# Fitting a nanobody to a mixed aromatic and charged surface

A surface that sets nonpolar side chains among charged ones makes two demands of a binder. It must cover the nonpolar groups closely, and it must supply partners for the polar groups it shields from water. The target here, a creatinase N-terminal domain-containing protein from Gammaproteobacteria, presents such a surface, and the binder is a 118-residue nanobody.

Target sequence, possibly a single domain of the protein: MKLIGSRVENEFRAELEESNRSLLSESKLSLVLMSKSYSVENAYVLNWIPEQYEDIYLVIIDGSYLISVELDRQDSTTAPIIEKRELADYRRGLSRMKQIQLMVALDLAKKT

Starting nanobody: QVQLVQSGGGLVQAGGSLRLSCAASVRTITFDLMGWYRQAPGKQRELVADITLKGKTIYADSGKGRFTISRDNAKNTVYLQMNRLKPEDTAVYYCHAAKKYDSSKEAWGQGTQVTVSS

Backbone model:
């Protein structure tokens, strides 16, 4: 699949760029990632799932590392759950929209 | 600085209904998550309901089936319809809005008292 500059691609690009700017501004998510020795300079949020008790994020770092982070919404003393996932496994299960999002994220990662 | 301005609330008999409203002071800032929390005397603040920009709703168990959250994105406003109210719903209700990647970019309303008499 190739990037063609579609409106959908541009929307994902803007959203991914916003997620990076948020991580660079020392958000709660970025502080958790940095506490585990990840750099957020080349990090993009692929998914955010807000639930009753937690926020679940999927972050791609350096175009290679896929990190799932679960943050407690009410108790900041609860340790976050952080899990590395295999990018190749993630790639195999994606809907078309998520494939486009991932391609845009990888393109953004190359430009740094 | 974004301020959330709440309206609604008050005293109602058990079994009654109330509608809470909350509007952001400016319409040019988009919040990915808007919702309602409540705090009863002597208790910790707890989630009541959230709604995302795309319309996904999240309800706490205590109000599920009785409360309905909605939002008007053009007005940057969130609503909570509360039906079949019970005395245990008595609390101060706070509007909340946040950006999905940065909880430091959040806003809270001033709070409104809801009192449900038995």
């Amino acid at each position: 699949m190739k990037l063609i500059g579609s409106r959908v691609e541009n929307e994902f690009r803007a959203e991914l760029e916003e997620s990076n700017r948020s991580l660079l501004s020392e958000s709660k998510l970025s502080l958790v990632l940095m506490s585990k020795s990840y750099s957020v300079e080349n990090a993009y949020v692929l998914n955010w799932i807000p639930e009753q008790y937690e926020d679940i994020y999927l972050v791609i770092i350096d175009g290679s590392y896929l990190i799932s982070v679960e943050l407690d919404r009410q108790d900041s003393t609860t340790a976050p759950i952080i899990e590395k996932r295999e990018l190749a496994d993630y790639r195999r299960g994606l809907s078309r929209m998520k494939q486009i999002q991932l391609m845009v994220a990888l393109d953004l990662a190359k430009k740094t | 600085q974004v301020q959330l301005v709440q309206s609604g609330g008050g005293l109602v008999q058990a079994g009654g209904s109330l509608r809470l409203s909350c509007a952001a002071s400016v319409r040019t800032i988009t919040f990915d998550l808007m919702g309602w929390y409540r705090q009863a005397p002597g208790k910790q603040r707890e989630l009541v309901a959230d709604i995302t920009l795309k319309g996904k709703t999240i309800y706490a168990d205590s109000g599920k089936g009785r409360f309905t959250i909605s939002r008007d994105n053009a007005k940057n406003t969130v609503y909570l319809q509360m039906n079949r109210l019970k005395p245990e719903d008595t609390a101060v209700y706070y509007c909340h809005a946040a950006k999905k990647y940065d909880s430091s970019k959040e806003a809270w309303g001033q709070g409104t008292q809801v009192t449900v008499s038995s």

Numbering runs sequentially along each chain and follows no antibody scheme. All structures and effects on binding described here come from computation, not experiment.

The site includes a strand bearing target W48 and P50, a loop with E51 and Q52, the nearby D55, Y57 and R73, and a helix carrying E18, S19 and S22. All three of the nanobody's CDR loops reach it, with some help from the framework. Every mutation is in the binder, and each mutant is built on and compared with the working design, the best one so far.

## Y59F

Y59, in CDR2, only grazes target Q52. With Y59F applied, predicted binding is about the same. Phenylalanine grazes Q52 too, and binder Y101 picks up a contact with target S22. The tyrosine hydroxyl appears to contribute little, and the starting sequence remains the working design.

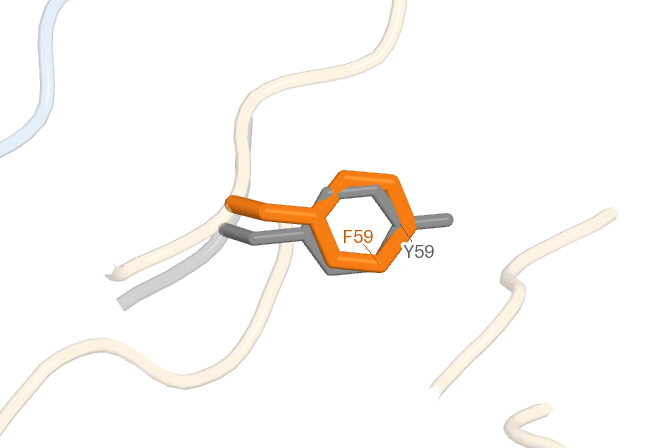
Y59F, with the old side chain gray and the new one orange; target residues, blue in these close-ups, are too distant to appear here. Dashes in these pictures mark polar contacts in a single prediction; the description keeps to bonds found in a majority of the models.

## D32E/L33E

D32 and L33, in CDR1, both rest against target W48. Per the model, D32E/L33E probably impairs recognition. The mutant has no reliable bound position, so its contacts cannot be read. Exchanging leucine for a carboxylate beside an indole ring could be costly, but the two mutations cannot be judged separately.

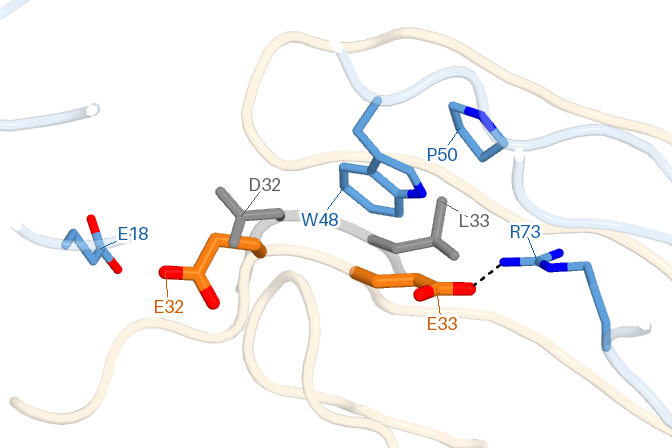
D32E/L33E with target E18, W48, P50 and R73.

## A98R

A98, in CDR3, makes no lasting contact with the target. Carrying A98R, the binder is predicted to bind far better than the working design. The arginine forms a salt bridge with target D55 and a hydrogen bond to target Y57. Its length evidently brings it to partners that alanine cannot reach, and these seem to outweigh the nearby positive charge of target R73. This mutant becomes the working design.

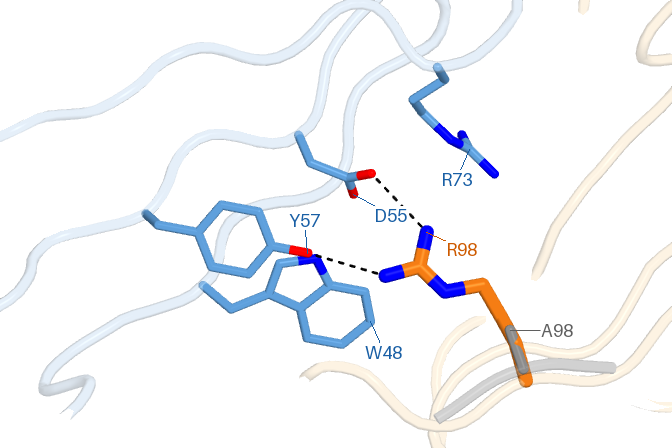
A98R with target W48, D55, Y57 and R73.

## D50V

Binder D50, in CDR2, forms a salt bridge with target R73. In terms of predicted binding, D50V makes the binder far inferior to the working design. Valine finds no stable contact, and binder L33 loses a contact with target P50. The likely cost is that R73 is left without its countercharge, close to the newly introduced binder R98.

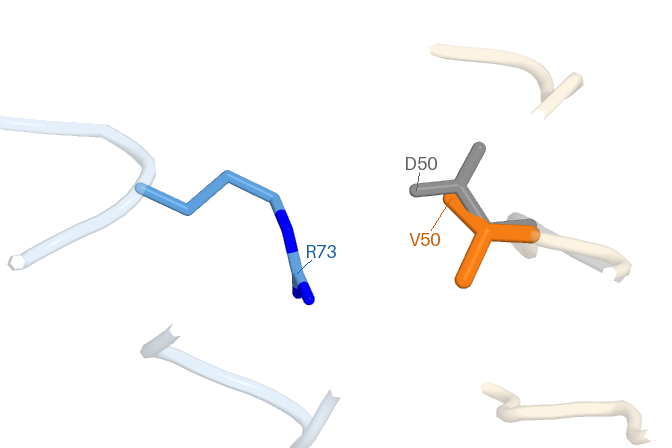
D50V with target R73.

## L33M/D50Q

In the working design, L33 lies against target W48 and P50, while D50 pairs with target R73. The expected effect of L33M/D50Q is weaker binding. Methionine keeps both of leucine's contacts, and glutamine hydrogen-bonds to R73. A neutral amide may replace the charge pair only in part, which would fit the larger loss with valine, although L33M could also contribute.

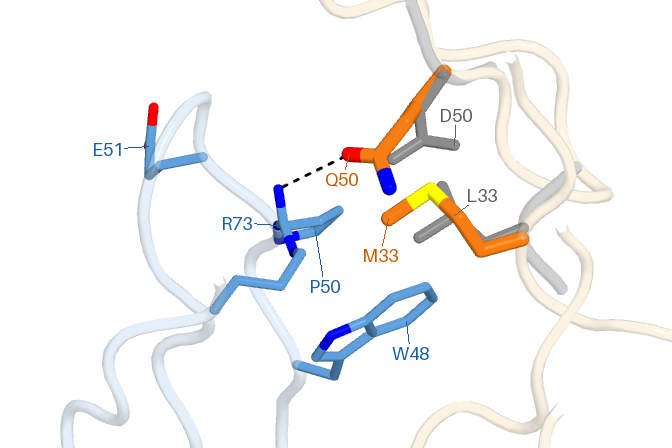
L33M/D50Q with target W48, P50, E51 and R73.

## K56R/Y59H

K56, in CDR2, bridges to target E51 in the starting complex but now only brushes I49, P50 and E51. Y59 grazes target Q52. The computed verdict on K56R/Y59H is improved binding.

R56 forms a salt bridge with E51 and a hydrogen bond to the P50 backbone, while H59 remains peripheral. Binder Y37 gains a hydrogen bond to target R73, and binder Y101 a contact with target E18. A guanidinium group can serve two acceptors at once, which may help, but the gain belongs to the pair of mutations. Both join A98R in the working design.

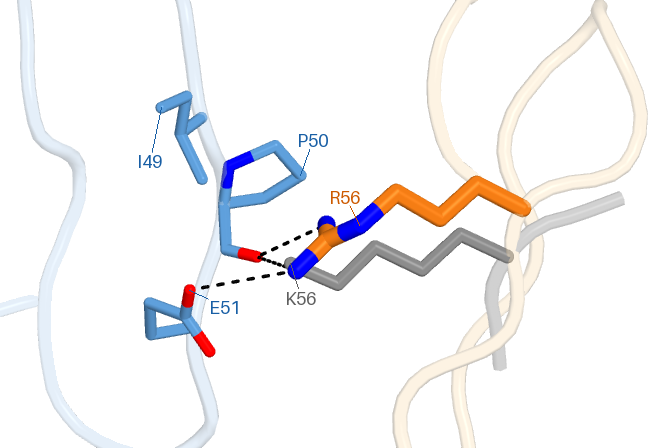
K56R with target I49, P50 and E51.

## R56K/E106P

R56 engages target P50 and E51, whereas E106, in CDR3, has no lasting target contact. With R56K/E106P applied, binding is predicted to be reduced. Neither new residue settles against the target. Binder Y37 shifts from target R73 to Q74, Y101 shifts from target E18 to Y57, and D102 leaves target S27. Positive charge alone seems insufficient to hold E51, though proline may also distort CDR3.

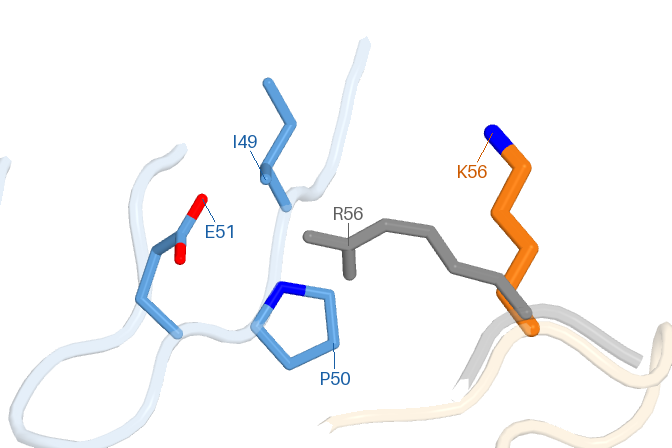
R56K with target I49, P50 and E51.

## D32F

D32 sits against target W48. Per the model, D32F probably impairs recognition severely, and no dependable bound arrangement emerges. Two aromatic rings might seem natural partners, but there may be no room for a second one, or aspartate may help shape CDR1. Without a structure to trust, the cause stays open.

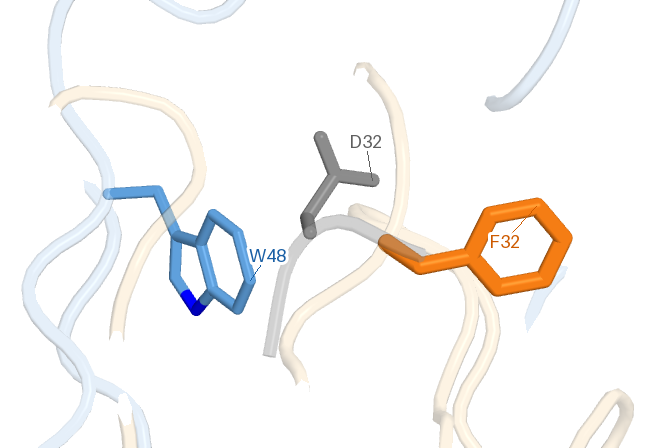
D32F with target W48.

## D32L/R56M

D32 touches target W48, and R56 bonds to target P50 and E51. Carrying D32L/R56M, the binder is expected to bind far worse than the working design. Leucine still meets W48 and methionine lies on P50, but the polar bonds of position 56 are gone. Binder K100 loses both its W48 contact and its backbone hydrogen bond to target Y57. Binder I58 leaves target Q52, which binder A60 now touches. The disturbance thus reaches CDR3, and either mutation could be responsible.

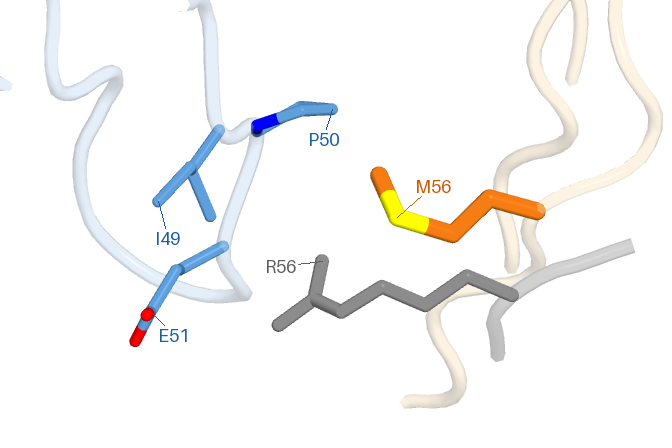
R56M with target I49, P50 and E51.

## L33K/R56S

L33 covers target W48 and P50, and R56 reaches the P50 backbone and E51. For predicted binding, L33K/R56S leaves the binder far inferior to the working design. The model cannot place this mutant with confidence. As with glutamate at position 33, a charge on a nonpolar patch is a plausible liability, but serine also gives up arginine's reach.

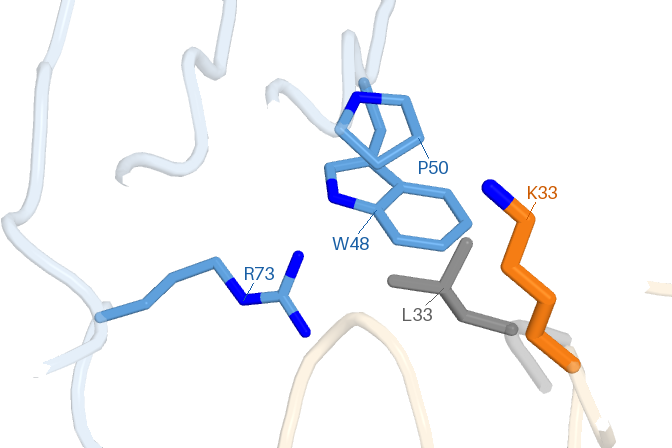
L33K with target W48, P50 and R73.

## R56L/Y101S

R56 binds target P50 and E51, while Y101, in CDR3, spreads over target E18, S19, S22 and V45. The modelled effect of R56L/Y101S is much weaker binding. The nanobody docks differently, with L56 against target S27 and S101 just skimming target S39 and E41. Removing a broad ring and a charged contact together may leave too little to hold the original orientation.

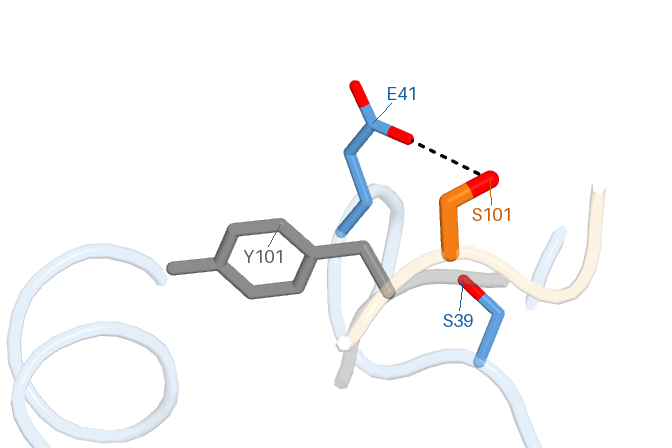
Y101S with target S39 and E41, the old binder being laid onto the new pose.

## D102Y

D102, in CDR3, rests on target S27. The predicted verdict on D102Y is worsened binding. Tyrosine lies against target K28, D55 and L71 and hydrogen-bonds to D55, while binder Y101 moves from target E18 to Y57. The added contacts bring no benefit, perhaps because the ring displaces the loop or crowds D55, which already pairs with binder R98.

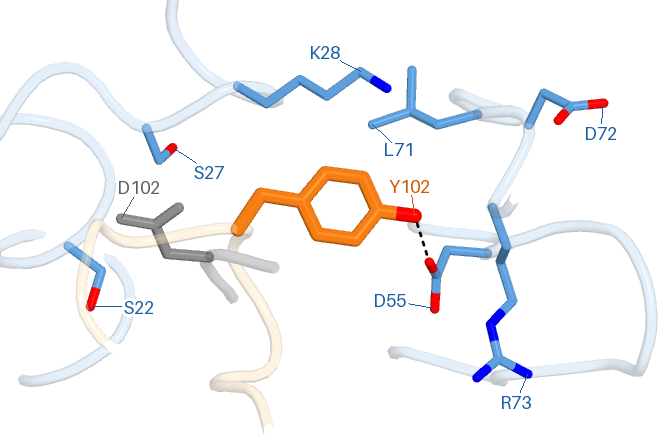
D102Y with target residues including S27, K28, D55 and L71.

## S103Y

S103, the next CDR3 residue, makes only glancing contact with target K28. With S103Y applied, binding is expected to be reduced. This tyrosine also hydrogen-bonds to target D55. Again binder Y101 trades target E18 for Y57, and binder D102 loses target S27. The new bond may come at the expense of the loop's fit.

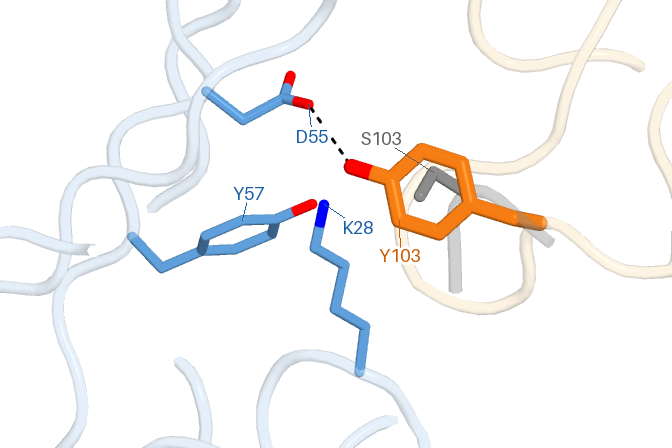
S103Y with target K28, D55 and Y57.

## Y101H

Y101 lies across target E18, S19, S22 and V45. Per the model, Y101H probably impairs recognition. Histidine keeps S19 and V45 and makes a backbone hydrogen bond with S22, but no longer touches E18. The smaller, more polar ring likely covers this face of the helix less well.

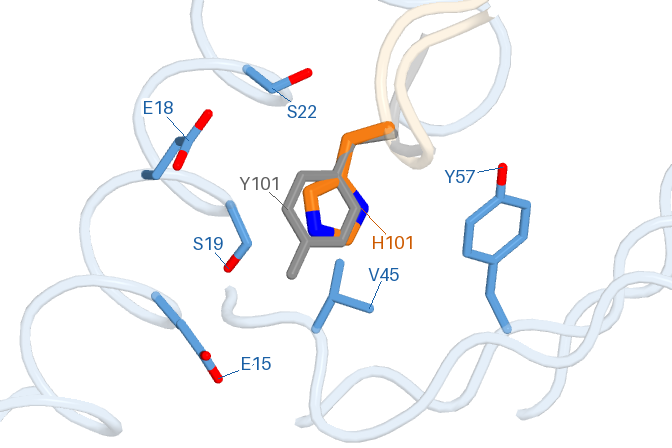
Y101H with target residues including E18, S19, S22 and V45.

## R56H

R56 donates a hydrogen bond to the target P50 backbone and pairs with target E51. Carrying R56H, the binder is predicted to bind about as well as the working design. Yet histidine only brushes P50, and binder Y37 loses its hydrogen bond to target R73. The contacts do not explain this tolerance, which suggests that arginine's bonds are dispensable and cautions against blaming position 56 for the losses in double mutants. The working design keeps R56.

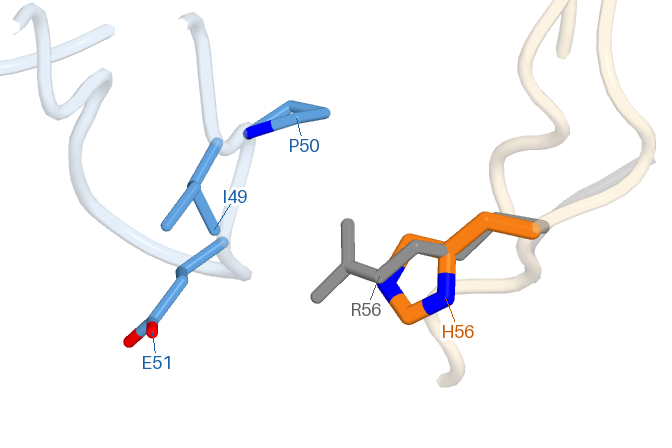
R56H with target I49, P50 and E51.

## R56L/Y101F

R56 contacts target P50 and E51, and Y101 contacts the target helix and V45. In terms of expected binding, R56L/Y101F makes the binder inferior to the working design. Leucine has no lasting contact, while phenylalanine keeps target S19, S22 and V45 and exchanges E18 for Y57. The loss is milder than with R56L/Y101S, which differs only at position 101, so the ring probably matters there. The hydroxyl's value cannot be separated from the effect of R56L.

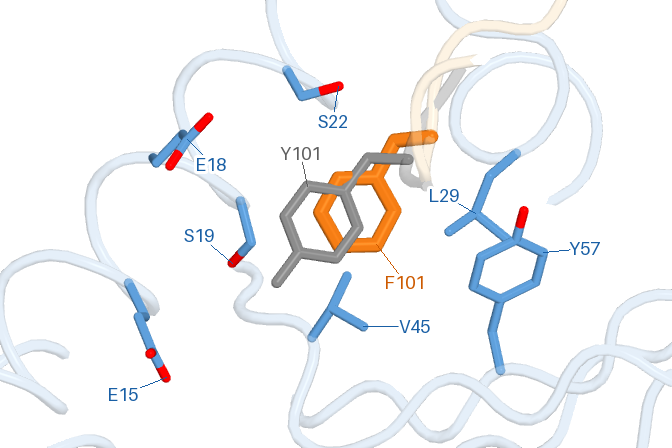
Y101F with target residues including E18, S19, S22, V45 and Y57.

## K100I

K100, in CDR3, lies against target W48 and makes a backbone hydrogen bond to target Y57. The predicted effect of K100I is weaker binding. Isoleucine keeps both interactions and also packs against Y57. Binder T52 gains target P50, and binder Y101 leaves target E18 for L29 and Y57. The branched side chain may nudge the loop from its preferred seat, though the contacts give no clear cause.

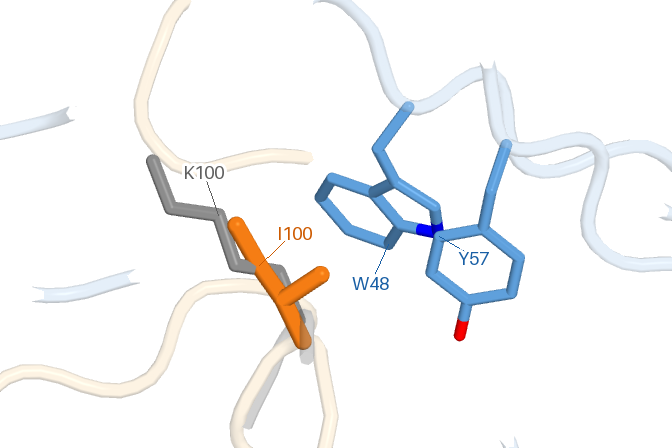
K100I with target W48 and Y57.

## K100I/D102T

K100 meets target W48 and Y57, and D102 meets target S27. The computed verdict on K100I/D102T is worsened binding. I100 behaves as it does alone, and binder Y101 makes the same shift, while threonine has no steady contact. K100I may be enough to explain the loss, and D102T does not rescue it.

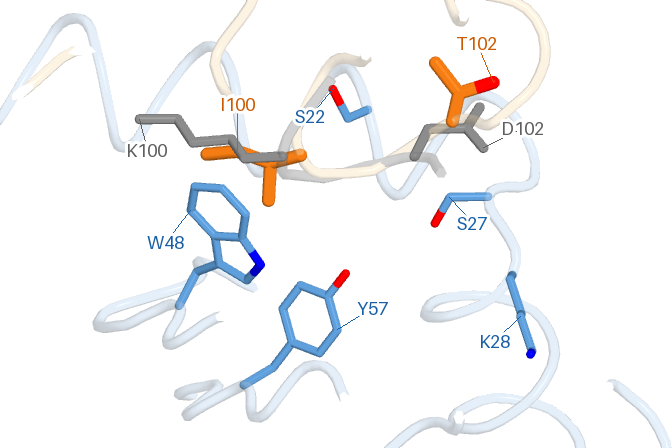
K100I/D102T with target residues including S27, W48 and Y57.

## I58M

I58, in CDR2, fits against target P50, E51 and Q52. With I58M applied, predicted binding is reduced. Methionine retains only Q52, and binder Y37 loses its hydrogen bond to target R73. Isoleucine's compact, branched shape probably suits this turn better than a flexible chain does.

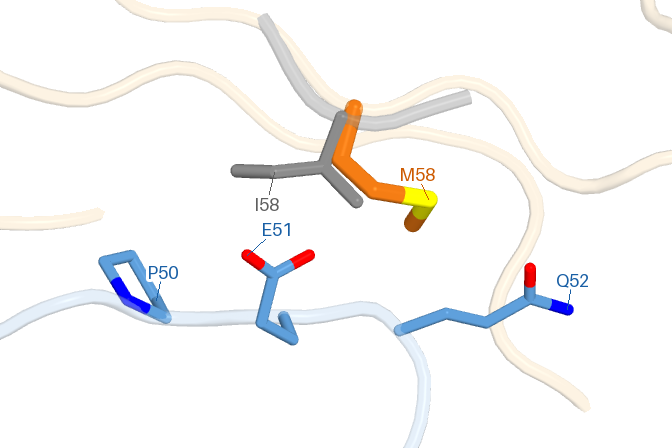
I58M with target P50, E51 and Q52.

## K56R/Y59H/A98R

The best design overall carries K56R/Y59H/A98R. It is predicted to bind far better than the starting nanobody, although its modelled interface is only moderately certain.

Final sequence: QVQLVQSGGGLVQAGGSLRLSCAASVRTITFDLMGWYRQAPGKQRELVADITLKGRTIHADSGKGRFTISRDNAKNTVYLQMNRLKPEDTAVYYCHARKKYDSSKEAWGQGTQVTVSS

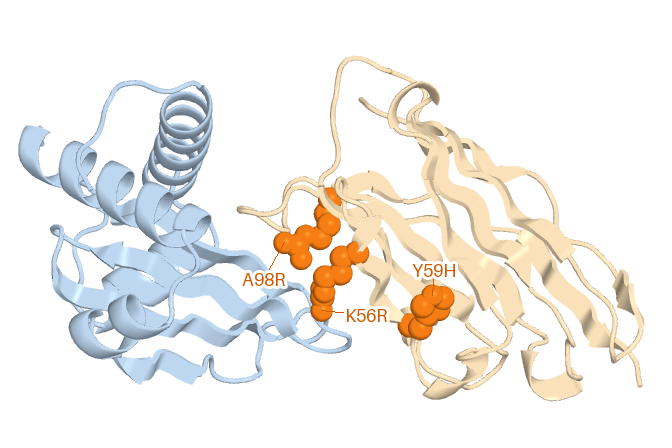
The final complex, with the target pale blue, the binder pale orange and the side chains that differ from the start as orange spheres.

## What the target wants from a binder

The predictions most clearly favor complementary charges. Arginine at binder position 98 reaches target D55 and Y57, and aspartate at position 50 pairs with target R73.

Around target W48 and P50, they favor the existing fit: a small aspartate at 32, leucine at 33, a branched isoleucine at 58 and lysine at 100, whose backbone bonds to target Y57. The case for leucine rests only on double mutants. Position 101 is best served by a broad aromatic ring, with tyrosine covering the target helix and V45. Arginine at 56 suits target E51 and the P50 backbone, but histidine does about as well, and position 59 seems tolerant.

The predictions argue against removing the charge at 50, placing phenylalanine at 32, shrinking the ring at 101 or adding tyrosine at 102 or 103. Less certainly, they disfavor a charge at 33. Extra packing in CDR3 repeatedly fails to improve predicted binding, whereas the largest gain comes from giving a pair of the target's polar groups a partner that can reach them.